# Edits to a minibinder against a DUF2007 domain-containing protein

The binder covers a surface of a DUF2007 domain-containing protein from Thermithiobacillus that spans a helix near the N-terminus, the neighboring loops and an aromatic loop near the C-terminus. It is a helical minibinder of 86 residues. All structures and binding effects described here come from computation, not from measurement.

Target sequence: MRKIYQAANLFEAQILRDRLEAAHLRAEVFNAHAHSAAGALPVTEIYPEVWILEDNDWDLALRVLGEYQAELQAGNQCERRCQKCGEMVPGNFASCWNCGTELAEDC

Starting binder: NQNDEEELILFNLFKQQLEEMIELIKRLKNLSPRRRRALKKKIRRQAQLAFRYLKRRLRESGNREARQEIREQIKLVRIIFRLLKQ

In silico complex, binder last:
């Protein structure tokens, strides 16, 4: 098996793993638990890692990773104002984070 | 069952991570202006990922206890966004 990604947090790692599994690619997240213990136990500066279990899946997994990263970049290109509460909302949000109002199509 | 237990463990890890982000934001004023800006930007990006993921999981979850936990975590993400505005 091979490491495909080092994530900044558990959410990022789990999102990528979910996409890989949806594409029928076996993947695992390592170091998920160590980062979550930072407040109560001795802190280790270990980041979550996403690994592909089957080496033959590597090229397909890179395609899934590329699609994921492209979606992240699209969402980072714009913000829009919520028509109800006036807060600035990332363009790839379907609803306002502050008031819950559903927003028109993303940017 | 085993799938429900594994999901609960995962969401407990998510909650801990969100709580750590909140505590980190409270300490940002103790950092140099450059490090404060860099860390604030990283936390904001992480909170955006968490919000989208939790909203997706809320739509997909049929389990009442899981939906309630996801709603509580969305509230933590809102707190993060409000703290980052300050």
């Amino acid at each position: 098996m091979r490491k495909i990604y080092q994530a900044a947090n558990l959410f990022e790692a789990q999102i990528l793993r979910d996409r890989l599994e949806a594409a029928h690619l076996r993947a695992e997240v390592f170091n998920a638990h160590a980062h979550s213990a930072a407040g109560a136990l001795p802190v280790t500066e270990i980041y979550p890692e996403v690994w592909i279990l089957e080496d033959n899946d590597w090229d397909l997994a890179l395609r899934v990773l590329g699609e994921y990263q492209a979606e992240l970049q699209a969402g980072n290109q714009c913000e829009r104002r919520c028509q109800k509460c006036g807060e600035m909302v990332p363009g790839n949000f379907a609803s306002c984070w502050n008031c819950g109002t559903e927003l028109a199509e993303d940017c | 069952n085993q799938n429900d237990e594994e999901e609960l463990i995962l969401f407990n890890l998510f909650k801990q991570q969100l709580e750590e982000m909140i505590e980190l934001i409270k300490r940002l004023k103790n950092l140099s202006p450059r490090r404060r800006r860099a860390l604030k930007k990283k936390i904001r990006r992480q909170a955006q990922l968490a919000f989208r993921y939790l909203k997706r999981r809320l739509r997909e979850s049929g389990n009442r206890e899981a939906r309630q936990e996801i709603r509580e975590q969305i509230k933590l993400v809102r707190i993060i966004f409000r703290l980052l505005k300050q």

Each mutant is made from, and compared with, the best design so far. Edits always refer to binder residues.

## The target's aromatic loop

The first mutant is R45→M + R82→A. Binder R45 grazes target L72 and N76, while R82 rests on target W97 and hydrogen-bonds to N98. Predicted affinity is essentially unchanged, and the starting design stays. M45 brushes target A8 and A82 has no lasting contact, suggesting that the R82 contacts are dispensable here.

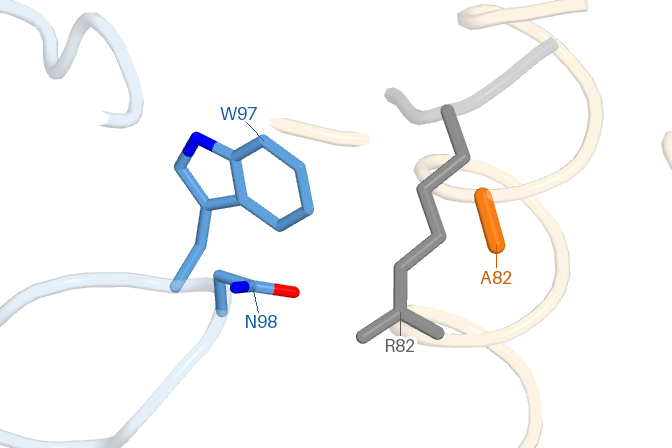
R82→A near target W97 and N98, with the old side chain gray, the new one orange and target residues blue. Throughout, dashed lines are the polar contacts of just the one model drawn; a bond that most other predictions lack is treated as absent in the text.

F51→W changes a helix 2 residue lying against target F93 and W97. The result is a large predicted gain, and the edit is carried forward. W51 has the same two partners, so its larger ring probably covers them more fully.

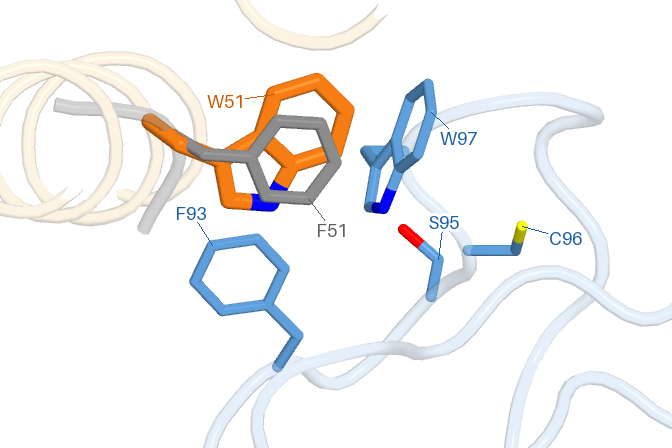
F51→W with target F93, S95, C96 and W97.

## The target's N-terminal helix and nearby loops

In F14→M + L28→A, both on helix 1, F14 contacts target L10, F11 and Q14, whereas L28 has no stable target partner. The pair is predicted to be harmless but is not kept. M14 retains all three partners, as a flexible hydrophobic side chain plausibly could.

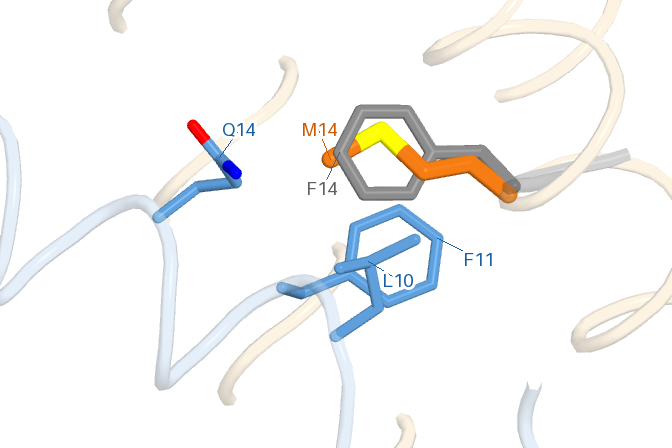
F14→M with target L10, F11 and Q14.

Y53→V replaces a helix 2 tyrosine that lies across target F11, Q14 and I15. Predicted affinity falls sharply. V53 still meets F11 and I15 but not Q14, and binder L54 loses its contact with target F11. A short, branched side chain probably fills this space poorly, and valine also favors helices less.

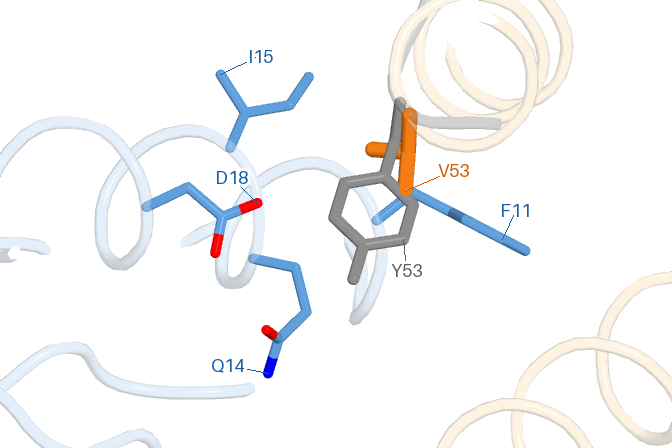
Y53→V with target F11, Q14, I15 and D18.

F14→M next appears alone, again replacing the ring against target L10, F11 and Q14. It is predicted to be neutral, and F14 stays. Methionine preserves those contacts, which suggests that hydrophobic packing here does not require an aromatic ring.

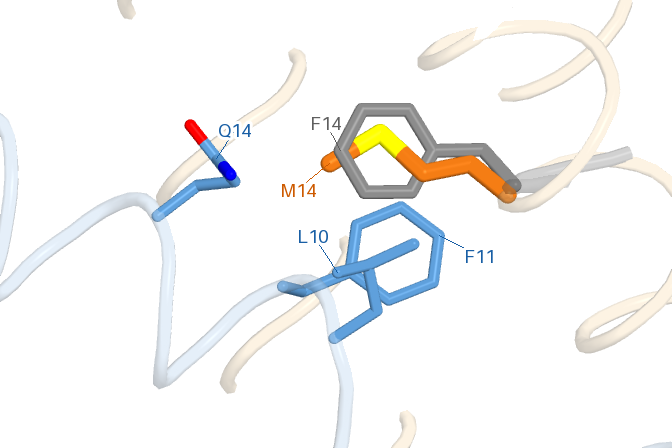
The single edit F14→M beside target L10, F11 and Q14.

K42→V + Q46→N alters two polar residues of helix 2. K42 forms a salt bridge with target E45 and a hydrogen bond with Y47, while Q46 hydrogen-bonds to target A8 and N9. The mutant is predicted to impair binding. V42 only skims target A38, and N46 bonds to the backbone of target A37 instead. Valine cannot make lysine's polar contacts and asparagine may lack glutamine's reach, so either edit could be responsible.

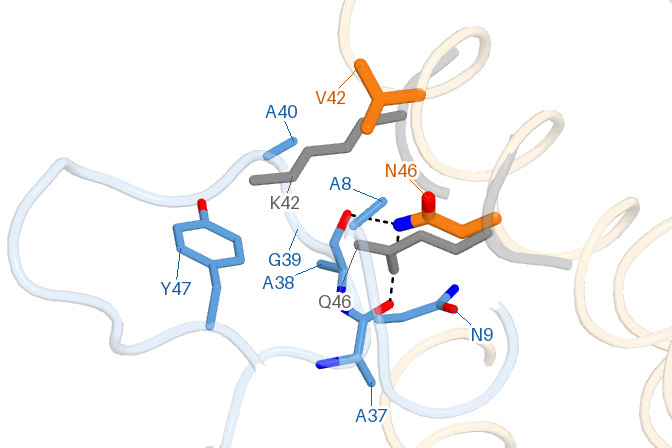
K42→V + Q46→N with target A8, N9, A37, A38 and Y47.

R45→M + Y53→A replaces an arginine lightly touching target E12 and L72, and the tyrosine on target F11, Q14 and I15. There is a predicted loss. M45 grazes target A8, while A53 keeps F11 and I15 but misses Q14. The missing ring is a likely cause, as with Y53→V, although the contacts do not explain why this loss is smaller.

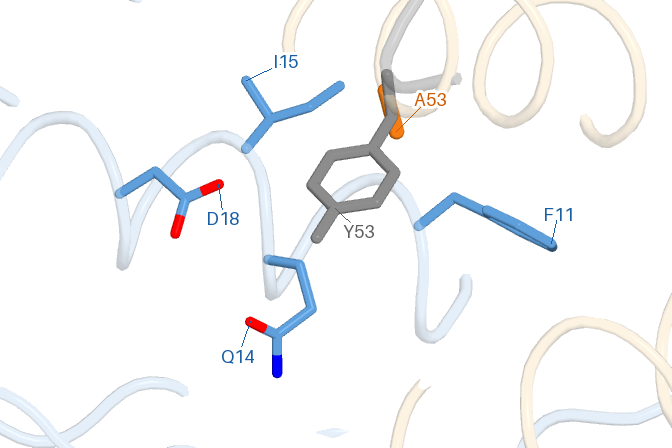
Y53→A with target F11, Q14, I15 and D18.

K42→W + A50→N changes the lysine paired with target E45 and Y47, and an alanine set against target F11. The pair is predicted to be very harmful. No reliable bound arrangement emerges, so new contacts cannot be assigned. Losing the salt bridge or forcing a polar group against F11 could each contribute.

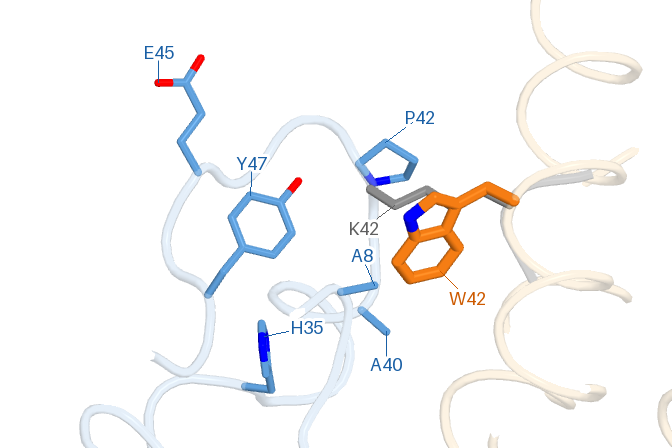
K42→W with target A8, H35, E45 and Y47.

## The edges of the aromatic loop

In R45→Y + K55→E, both helix 2 residues start with marginal contacts, R45 with target E12 and L72, and K55 with target S95. Predicted affinity rises, and both edits join W51 in the best design so far. Y45 settles against target A8. E55 contacts target A94 and hydrogen-bonds to the A94 and S95 backbone and the S95 side chain. A carboxylate suits such backbone amides and hydroxyls, but neither edit is tested alone.

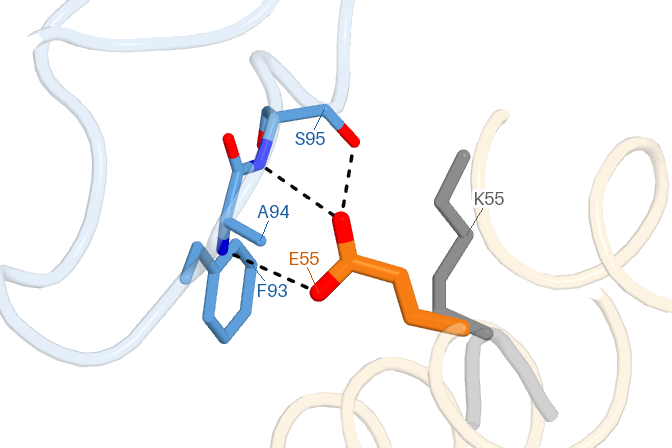
K55→E with target F93, A94 and S95.

E55→R + K85→Q replaces that glutamate at target A94 and S95, plus a helix 3 lysine that touches target W97 and forms a salt bridge with E87. The mutant is predicted to be harmful. R55 scarcely reaches S95, and Q85 keeps only W97. Like the earlier lysine, arginine cannot accept the loop's hydrogen bonds, though the lost salt bridge may also matter.

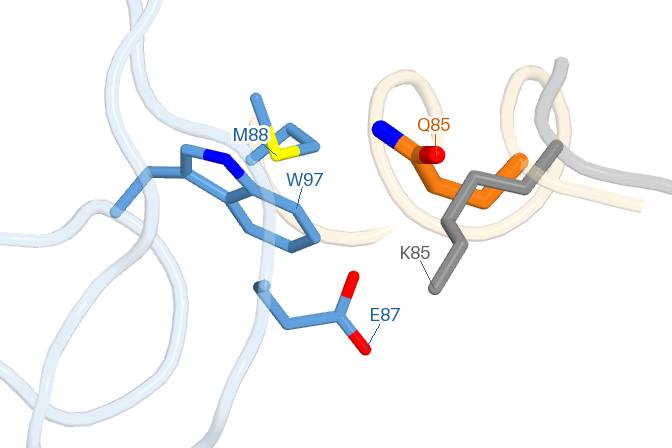
K85→Q with target E87, M88 and W97.

## The approach to the target's N-terminal helix

Q46→K replaces the glutamine that bonds to the backbone of target A8 and lies against N9. Predicted binding holds about level, and Q46 stays. K46 keeps only the hydrogen bond from its own backbone to N9, so the bond to A8 appears expendable.

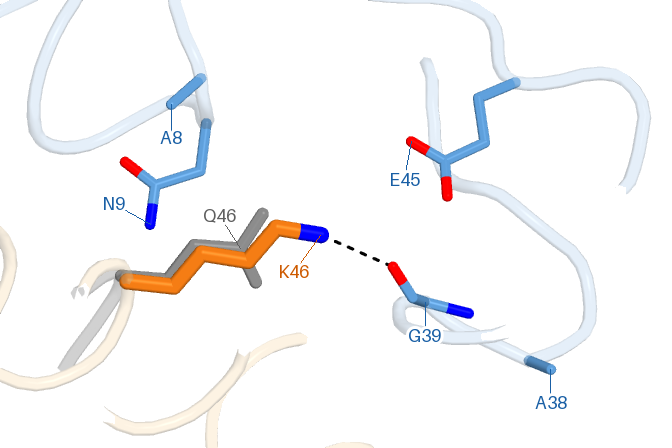
Q46→K with target A8, N9, A38 and E45.

Q46→F puts a ring in place of the same glutamine at target A8 and N9. Predicted affinity falls. F46 presses against target N9 and F11 but makes neither hydrogen bond. The backbone bond to N9 survives with lysine and disappears with asparagine and phenylalanine, so it may be the important one.

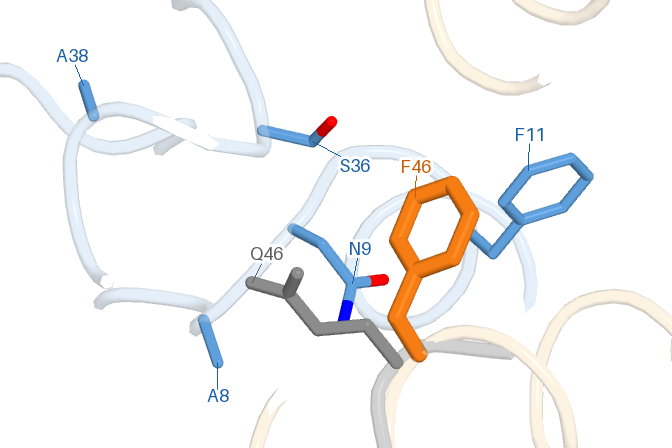
Q46→F with target A8, N9 and F11.

## Across the helix face and the flanking loops

In L10→K + R78→Y, binder L10 contacts target L10 and Q14, while R78 on helix 3 bonds to the backbone of target W97. A large predicted loss follows. K10 sits near the like charge of target R17, Y78 bonds to target S95 and lies on W97, and binder W51 loses target C96 and W97. Charge repulsion and disturbed aromatic packing are both plausible causes.

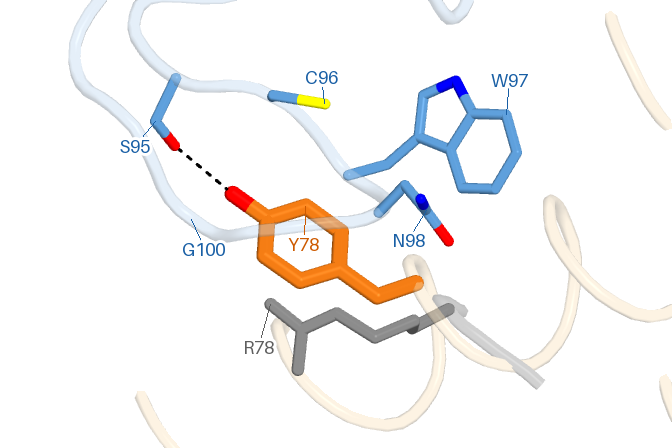
R78→Y with target S95, C96, W97 and N98.

L39→I changes a helix 2 leucine with no persistent target contact. It is predicted to be harmless and is not retained. I39 only brushes target L41, consistent with a peripheral position.

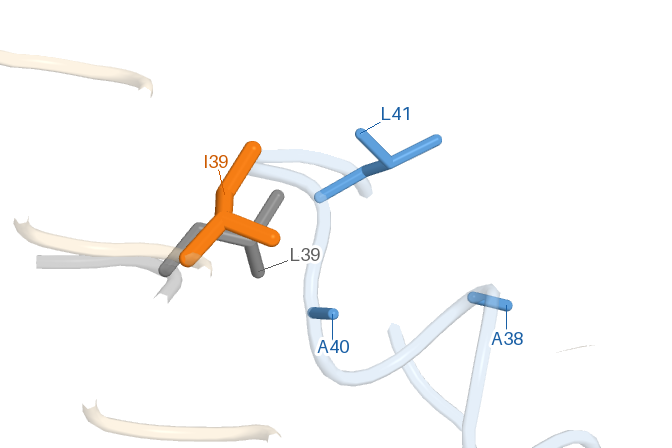
L39→I with target A38, A40 and L41.

L10→E + Q17→F edits helix 1, where the leucine meets target L10 and Q14 and the glutamine bonds to the backbone of target A34. The pair is predicted to impair binding severely. E10 gains a salt bridge with target R17, and F17 contacts target N9, F11 and H35, but the original contacts vanish. Both charges tried at binder position 10 give up leucine's packing, which may be costly, although each comes with a second edit.

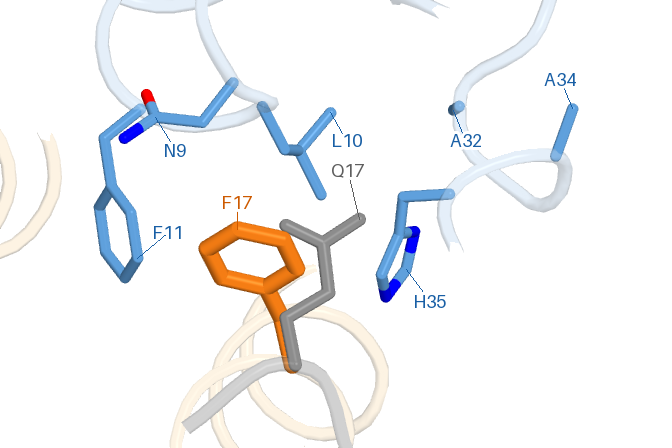
Q17→F with target N9, F11, A34 and H35.

In L24→K + R52→I, L24 on helix 1 grazes target A38, and R52 on helix 2 lies against target N92 and F93. The mutant is predicted to improve binding, and both edits are kept. K24 has no stable target contact, while I52 retains both partners. Binder Q17 gains a bond to the backbone of target L10, and Y45 now reaches target L72. Isoleucine may suit the F93 surface better than a charged side chain, but the two edits' contributions cannot be separated.

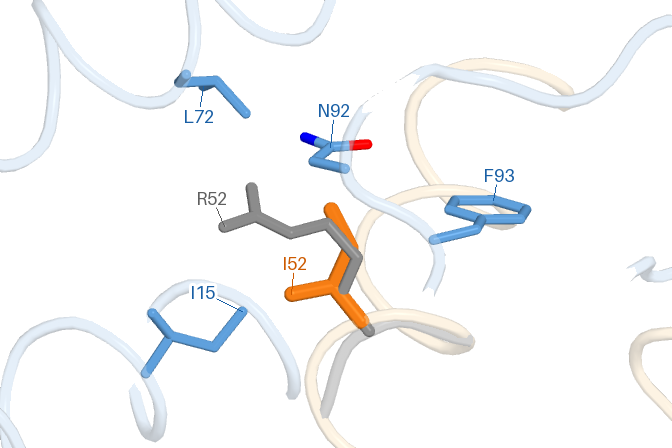
R52→I with target I15, L72, N92 and F93.

## The whole interface

The best design overall carries L24→K + R45→Y + F51→W + R52→I + K55→E. Its interface is modelled with confidence, and its predicted binding is far better than that of the start.

Final binder: NQNDEEELILFNLFKQQLEEMIEKIKRLKNLSPRRRRALKKKIRYQAQLAWIYLERRLRESGNREARQEIREQIKLVRIIFRLLKQ

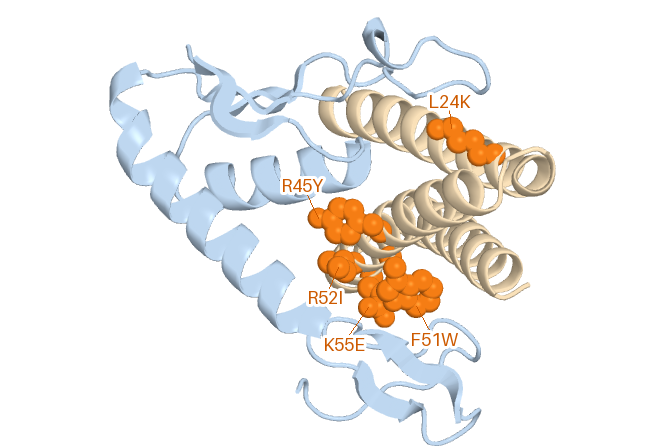
The final complex, with the target pale blue, the binder pale orange and side chains that differ from the start as orange spheres.

The predictions favor large aromatic side chains on binder helix 2, most clearly tryptophan at 51 against target F93 and W97, and tyrosine at 53 across target F11, Q14 and I15. With less certainty, because the edits were paired, they favor glutamate at 55 for target A94 and S95, tyrosine at 45 and isoleucine at 52. Paired edits also support keeping binder L10, Q17, A50 and R78, and the lysines at 42 and 85 that face target E45 and E87.

Binder position 14 accepts phenylalanine or methionine, and position 46 accepts glutamine or lysine, both of which preserve the backbone bond to target N9. The predictions argue against small side chains at 53, phenylalanine at 46 and, more tentatively, a charge at 10 or a positive residue at 55.